The binder covers a patch of strands, loops and the start of a helix on an acetyltransferase from Mycobacteriaceae. A tryptophan lies at one end of this surface, a threonine in the middle, and aliphatic side chains flanked by arginines at the other end. The binder is a helical miniprotein of 65 residues.

Target sequence: MSSGTQLDRTGAATSVTEHPDRFTIDVDGKTVGLADYHDRDGRRIFPHTEVQPQYRGRGLATILIAEALRSTRAAGLRIVPTCWMVAEYIDKHPEYADITDR

Starting binder: DRYRYERYYRFYYRAYYLYRRFFGRREAERRLYRELSRNFRYDERLLYYLLRRLSRELGINLFNF

Backbone model:
């Protein structure tokens, strides 16, 4: 079972969706953030994460990255964090350290 | 903000070598440049600082894009 509806800091419901080349996060039916990835040699490389400027500060990047990394671990892949936001998340969440390339 | 500039510099220095594990030198340079420009396009002073310092310290030319 995927996690239930997660709320951002304003109390708005969020939805994270996996696509073939990225994860997206929606608020109120609108896509407001993404985390790009590509898979290679048993690894998921995360080169870019962004949230639209007017939606920043609501915790949306954290929600997006948390789901992206949960999905990546569940797929049996290692993490290659070449974007700042994913690397910073992993620094704060050591449960991913053993599957992260550094 | 010298603290913030240094943290970004150290991160992207390492990111270049992570790209090099999977890509050749030229592709790693392109990916590094793309991420710097996409992430820091609204902070031209920081972007220029990172492009200049990373080019110098890595021995590459990030201004050729």
């Amino acid at each position: 079972m995927s996690s239930g509806t997660q709320l951002d800091r304003t109390g708005a419901a969020t939805s994270v969706t996996e696509h073939p080349d990225r994860f997206t996060i929606d608020v109120d039916g609108k896509t407001v953030g993404l985390a790009d990835y590509h898979d290679r040699d048993g690894r998921r490389i995360f080169p870019h994460t962004e949230v639209q400027p007017q939606y920043r500060g609501r915790g949306l990047a954290t929600i997006l990255i948390a789901e992206a990394l949960r999905s990546t671990r569940a797929a049996g892949l290692r993490i290659v964090p070449t974007c700042w936001m994913v690397a910073e998340y992993i620094d704060k969440h050591p449960e991913y350290a053993d599957i992260t390339d550094r | 903000d010298r603290y913030r500039y240094e943290r970004y510099y150290r991160f992207y220095y390492r990111a270049y070598y992570l790209y090099r594990r999977f890509f050749g030198r030229r592709e790693a340079e392109r990916r590094l440049y793309r991420e710097l420009s996409r992430n820091f396009r609204y902070d031209e002073r920081l972007l220029y600082y990172l492009l200049r310092r990373l080019s110098r310290e890595l021995g590459i030319n990030l201004f050729n894009f």

Along the binder's helix 1, Arg7, Tyr8 and Phe11 meet target Trp84, while Phe11, Leu18 and Tyr19 surround target Thr82. Binder Phe22 lies against target Arg43, Ile45 and Val80, and binder Phe23 against target Arg40. From helix 2, Glu35 and Arg38 hydrogen-bond to target His48.

All structures and effects on binding described here are computed, not measured. Each trial mutates the parent sequence, meaning the best design so far.

## Trial 1: Tyr17→Phe

Tyr17→Phe leaves predicted affinity about the same and is not kept. This helix 1 position has no steady contact with the target with either ring, so removing the hydroxyl plausibly costs nothing. A salt bridge appears elsewhere, between binder Arg7 and target Asp91, without evident benefit.

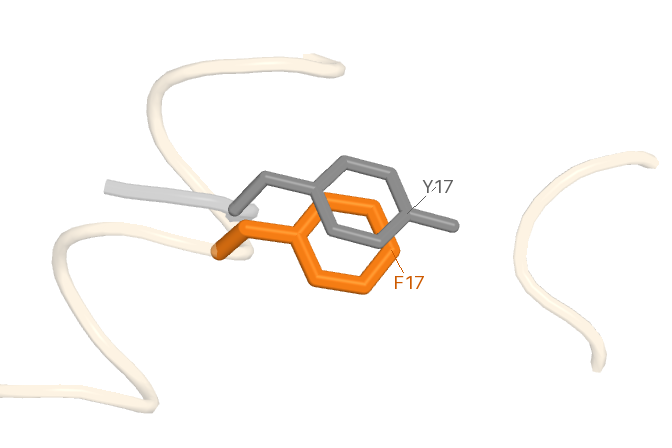
Tyr17→Phe, with the old side chain gray and the new one orange; target residues, blue in close-ups, are too distant to be drawn here. Throughout, dashed lines are the polar contacts of just the one model drawn; the description keeps to bonds found in a majority of the models.

## Trial 2: Phe23→Ile and Arg38→Glu

Together, Phe23→Ile and Arg38→Glu are expected to reduce affinity, and both are dropped. In the parent, Phe23 rests against target Arg40, and Arg38 hydrogen-bonds to target His48. The variant cannot be placed reliably, so its contacts are unknown. A glutamate near target Asp36 might be repelled, and isoleucine lacks a flat face to lay against arginine, but the two effects cannot be separated.

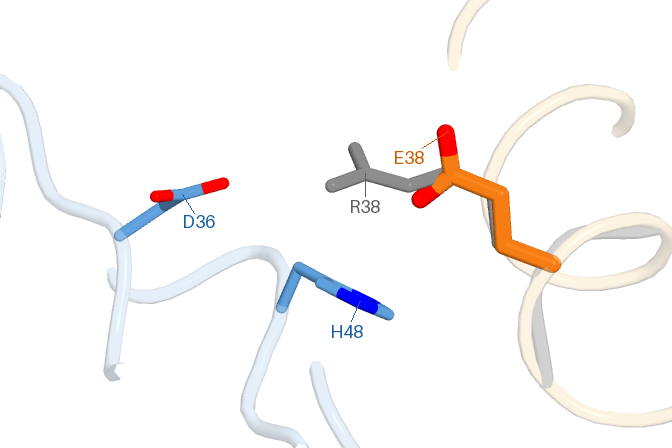
Arg38→Glu, with the variant laid onto the parent's pose, near target Asp36 and His48.

## Trial 3: Tyr8→Phe

The calculation favors Tyr8→Phe, and this variant becomes the parent sequence. Both rings lie against target Trp84 from helix 1. The difference is a hydroxyl, which may be costly to shield from water beside the indole. Elsewhere, binder Ala15 now touches target Thr82, and binder Arg21 is no longer close to the like charge of target Arg43.

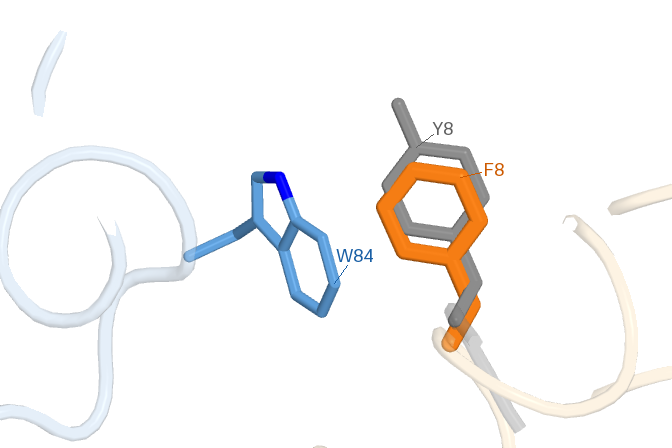
Tyr8→Phe beside target Trp84.

## Trial 4: Phe11→Leu

The predicted effect of Phe11→Leu is negative, so phenylalanine stays. From helix 1, its ring spans target Thr82, Cys83, Trp84 and Ala87, where a loop runs into a helix. With leucine, the binder's placement becomes uncertain. Both residues are hydrophobic, which suggests that this site also needs the breadth and flatness of a ring.

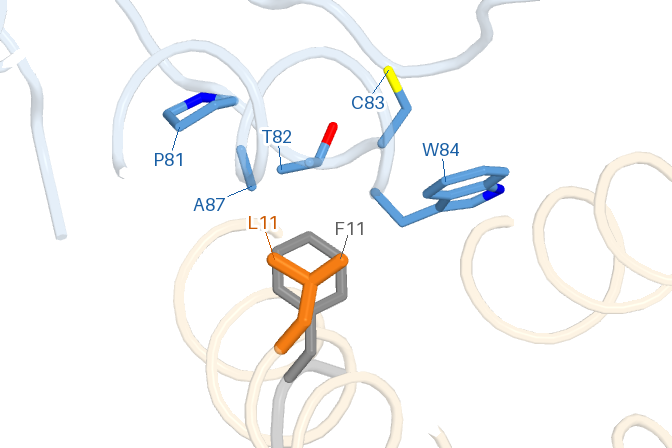
Phe11→Leu with target Pro81, Thr82, Cys83, Trp84 and Ala87.

## Trial 5: Glu35→Leu

Glu35→Leu is neutral in the calculation, and the parent stands. The helix 2 glutamate hydrogen-bonds to target His48, whereas leucine leans on target Pro47 and Thr82. Binder Arg31 also gains a hydrogen bond to target His38. The new contacts appear to compensate for the old, so a negative charge seems dispensable here.

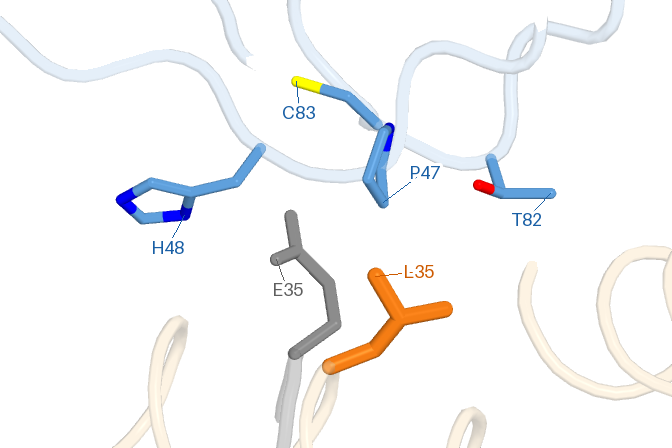
Glu35→Leu with target Pro47, His48, Thr82 and Cys83.

## Trial 6: Glu35→Tyr

Glu35→Tyr is disfavored by the calculation and is set aside. Tyrosine touches target Pro47 and His48 but lacks glutamate's hydrogen bond to the histidine. Although binder Arg31 again bonds to target His38, binder Tyr19 loses its hydrogen bond to target Thr82, and binder Leu18 and Arg21 lose contact with target Asp101. Since leucine is tolerated, the likelier problem is a bulky ring disturbing the seating of helix 1.

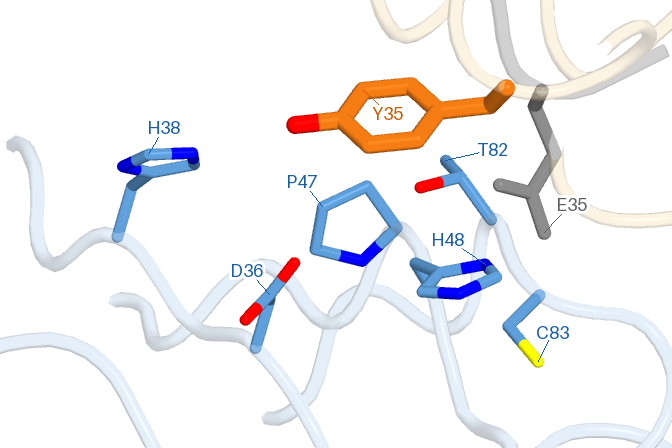
Glu35→Tyr among target residues including His38, Pro47, His48 and Thr82.

## Trial 7: Arg38→Lys

Arg38→Lys is expected to reduce affinity, and arginine is retained. In the current parent, this helix 2 residue forms a salt bridge with target Asp36 and a hydrogen bond to target His48. Lysine still touches the histidine but makes neither polar interaction. The charge is unchanged, so the reach and broad, flat end of arginine probably account for the difference.

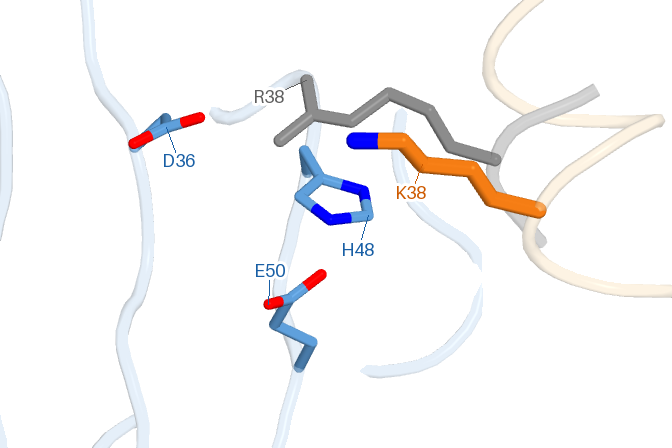
Arg38→Lys near target Asp36, His48 and Glu50.

## Trial 8: Leu18→Thr and Glu35→Ser

Combining Leu18→Thr with Glu35→Ser has a negative predicted effect, and neither is kept. Leu18 reaches target Val80, Thr82, Asp101 and Arg102, of which threonine retains only Thr82. Serine gives up the hydrogen bond to target His48 and merely grazes target Thr82 and Cys83. The binder shifts, and its Phe22 leaves target Val80. Shorter side chains on both helices may underfill the interface, though neither can be blamed alone.

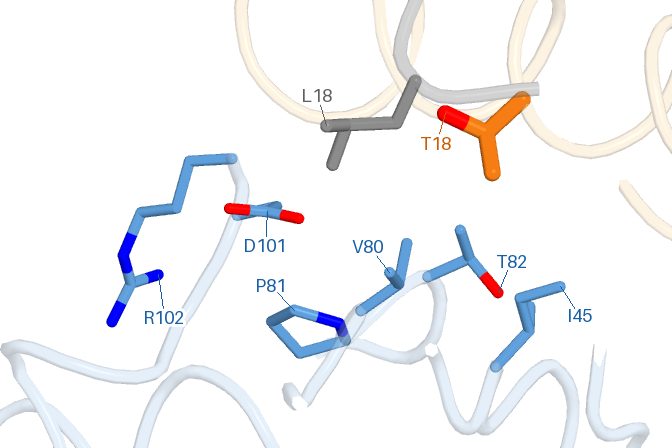
Leu18→Thr with target residues including Val80, Thr82, Asp101 and Arg102.

## Trial 9: Phe8→Lys

The calculation disfavors Phe8→Lys, leaving the parent unchanged. Lysine still lies against target Trp84, but a flexible, charged chain probably covers the indole less well than a rigid, nonpolar ring. Among other rearrangements, binder Arg38 loses its hydrogen bond to target His48, and binder Arg21 is again close to target Arg43.

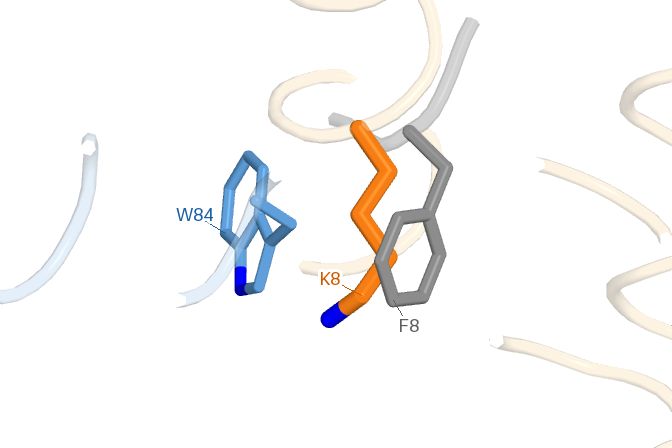
Phe8→Lys beside target Trp84.

## Trial 10: Phe22→Trp

For Phe22→Trp the predicted effect is negative, and the mutation is dropped. Phe22, late in helix 1, nestles among target Arg40, Arg43, Ile45 and Val80. Tryptophan preserves the backbone hydrogen bond to target Arg40 but no longer packs against that residue or Ile45. The larger ring apparently fits this site less closely.

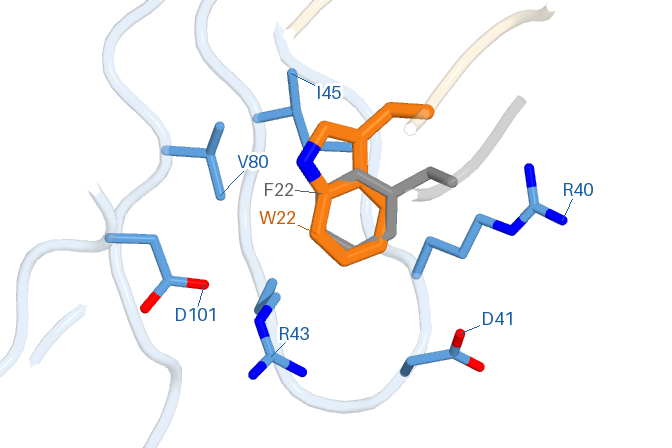
Phe22→Trp among target residues including Arg40, Arg43, Ile45 and Val80.

## Trial 11: Phe8→Ile

Phe8→Ile is expected to reduce affinity and is not adopted. Isoleucine maintains contact with target Trp84, and binder Tyr12 even gains a hydrogen bond to that residue's backbone, while contacts with target Asp101 are lost. Taken with tyrosine and lysine, this suggests that position 8 is best served by a side chain both aromatic and nonpolar.

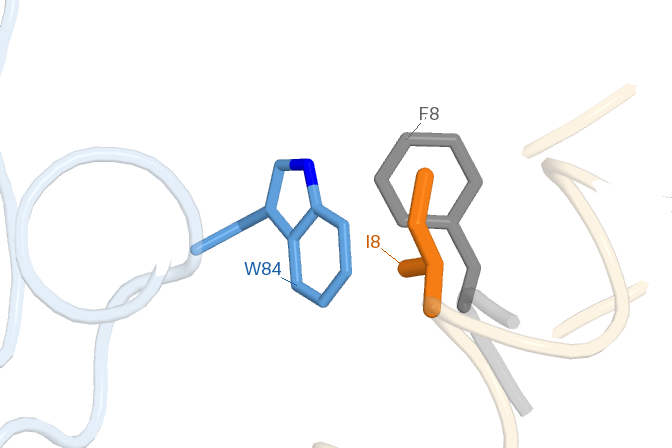
Phe8→Ile beside target Trp84.

## Trial 12: Phe23→Trp

Predicted affinity is essentially unchanged by Phe23→Trp, so the parent stays. At the end of helix 1, Phe23 contacts target Arg40 and Ile45; tryptophan keeps Ile45 and trades Arg40 for target His38. This position seems to have room for either ring. The salt bridges from binder Arg21 to target Asp101 and from binder Arg38 to target Asp36 both disappear with no net penalty.

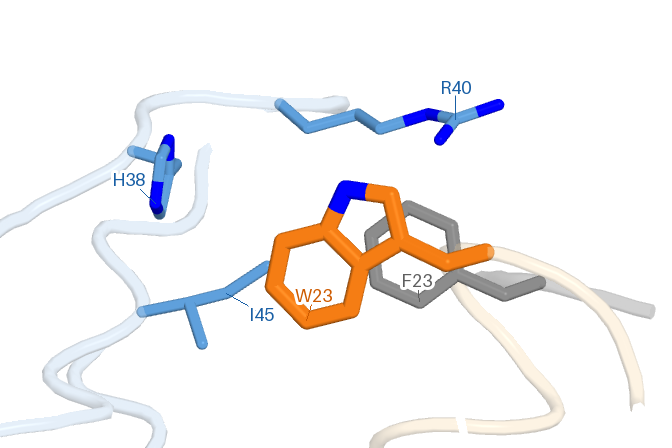
Phe23→Trp with target His38, Arg40 and Ile45.

## Trial 13: Leu18→Arg

Leu18→Arg is strongly disfavored by the calculation and is discarded. Leucine sits among target Val80, Thr82, Asp101 and Arg102, whereas the arginine variant has no dependable binding geometry. A long, charged side chain would probably be costly to bury here, and target Arg102 could repel it despite the neighboring aspartate.

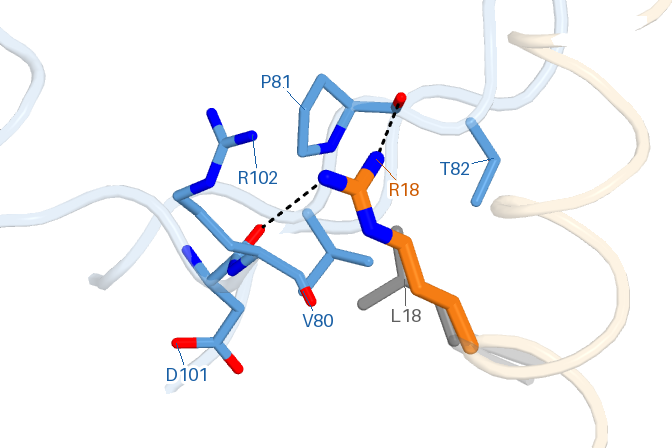
Leu18→Arg with target Val80, Pro81, Thr82, Asp101 and Arg102.

## Trial 14: Leu18→Phe and Glu35→Asp

The pair Leu18→Phe and Glu35→Asp is expected to reduce affinity, and the parent is retained. Of leucine's partners, phenylalanine keeps only target Val80, while binder Phe22 loses target Ile45 and Val80, as though crowded out by the new ring. The shorter aspartate misses target His48 and only brushes target Pro47 and Thr82. Either mutation could be responsible.

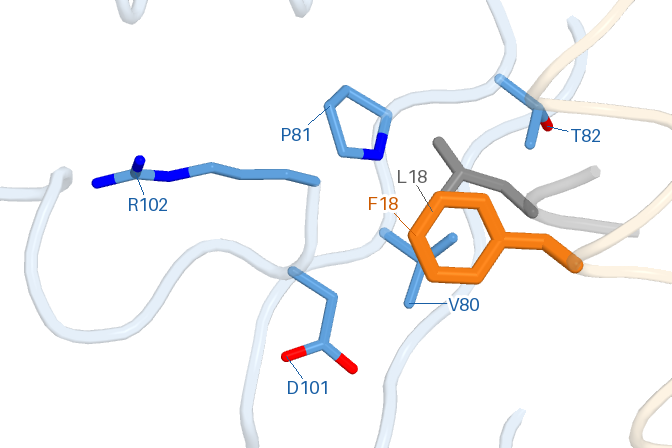
Leu18→Phe with target Val80, Pro81, Thr82, Asp101 and Arg102.

## Trial 15: Ala15→Leu

Ala15→Leu has a large negative predicted effect and is rejected. The alanine methyl, in the middle of helix 1, lies directly against target Thr82. With leucine, no trustworthy arrangement of the complex emerges. The likely cause is steric: the helix passes too close to the target loop to admit so long a side chain.

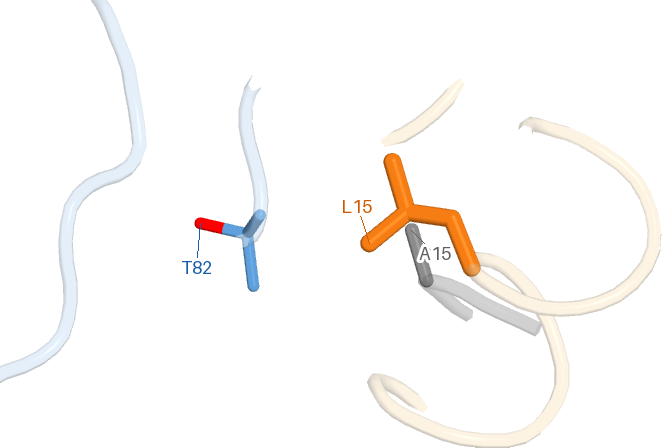
Ala15→Leu beside target Thr82.

## Trial 16: Ala15→Val and Leu18→Ile

Ala15→Val and Leu18→Ile together are expected to enhance affinity, and both enter the parent sequence. Valine retains the contact with target Thr82. Isoleucine touches target Thr82 and Arg102 but, unlike leucine, not Val80 or Asp101. On helix 2, Glu35 reaches target Pro47 and Asn39 gains a hydrogen bond to target His48.

These compact, β-branched side chains may fit more snugly around the threonine, although neither can be credited separately. The salt bridge from binder Arg21 to target Asp101 is lost here too, so its loss is a weak explanation for earlier setbacks.

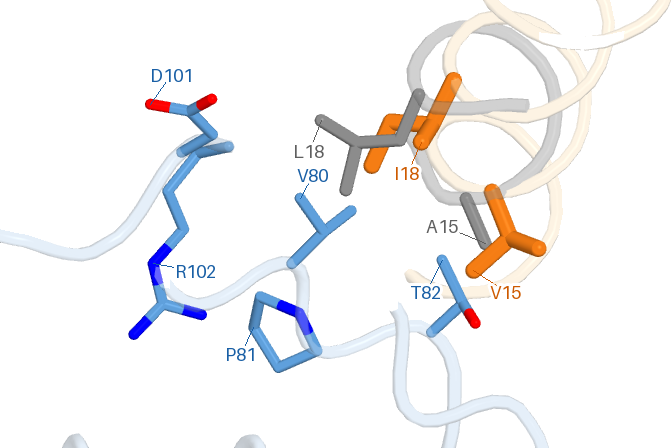
Leu18→Ile and Ala15→Val with target Val80, Pro81, Thr82, Asp101 and Arg102.

## Trial 17: Tyr3→Arg

The calculation is indifferent to Tyr3→Arg, which is not carried forward. Neither residue, near the start of helix 1, engages the target consistently. Binder Arg14 approaches the like charge of target Arg102, and binder Asn39 loses its bond to target His48, with little apparent consequence.

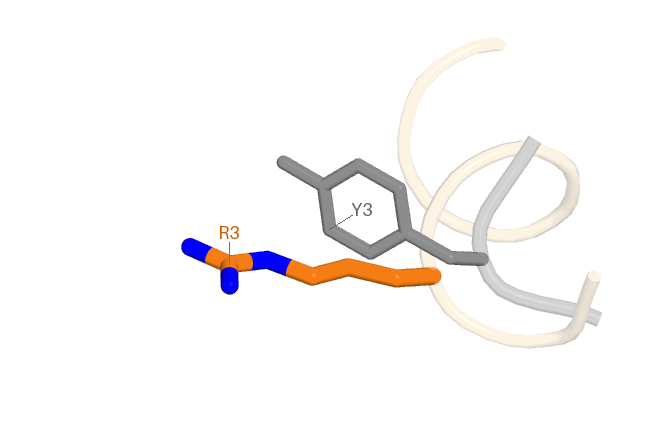
Tyr3→Arg, with no target residue near enough to be drawn.

## Trial 18: Asn39→His

Asn39→His is expected to enhance affinity greatly, and the mutation is kept. Asparagine hydrogen-bonds to target His48, whereas histidine lies against target Trp84. Helix 2 thus joins helix 1 around the tryptophan, and enclosing it with another ring plausibly explains the gain. This comes even though binder Glu35 leaves target Pro47 and binder Arg38 loses its salt bridge with target Asp36.

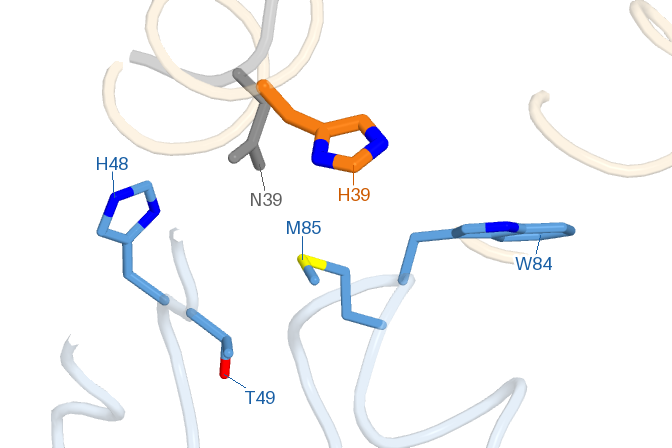
Asn39→His with target His48, Thr49, Trp84 and Met85.

## What the target asks of a binder

The best design carries Tyr8→Phe, Ala15→Val, Leu18→Ile and Asn39→His. The calculation strongly favors it over the start, and its interface is predicted with confidence.

Final binder: DRYRYERFYRFYYRVYYIYRRFFGRREAERRLYRELSRHFRYDERLLYYLLRRLSRELGINLFNF

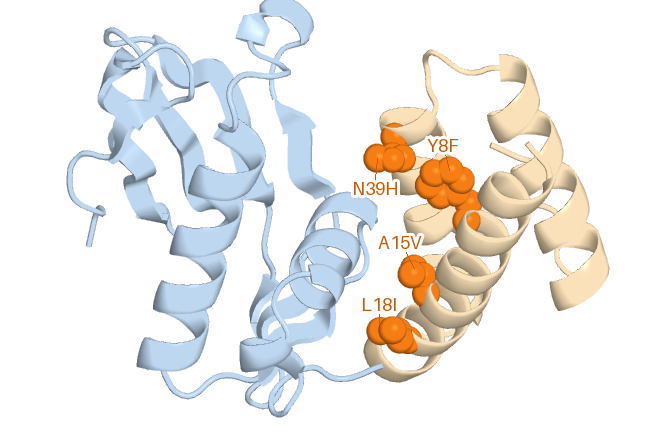
The final complex, with the target pale blue, the binder pale orange and side chains that differ from the start as orange spheres.

The predictions favor rings around target Trp84: phenylalanine at binder positions 8 and 11, and histidine at 39. Around target Thr82 they favor compact aliphatic residues, with binder Val15 and Ile18 as a pair beside the hydrogen-bonding Tyr19. Against target Arg40 and Ile45, binder position 22 does better with phenylalanine than tryptophan, while 23 accepts either. Near target His48, arginine is preferred to lysine at binder position 38, and 35 accepts glutamate or leucine.

Within the binder, the predictions argue most strongly against leucine at 15 and arginine at 18, and also against nonaromatic replacements at 8 or 11 and tyrosine at 35. Overall, they favor closely fitting side chains over preserving any particular salt bridge.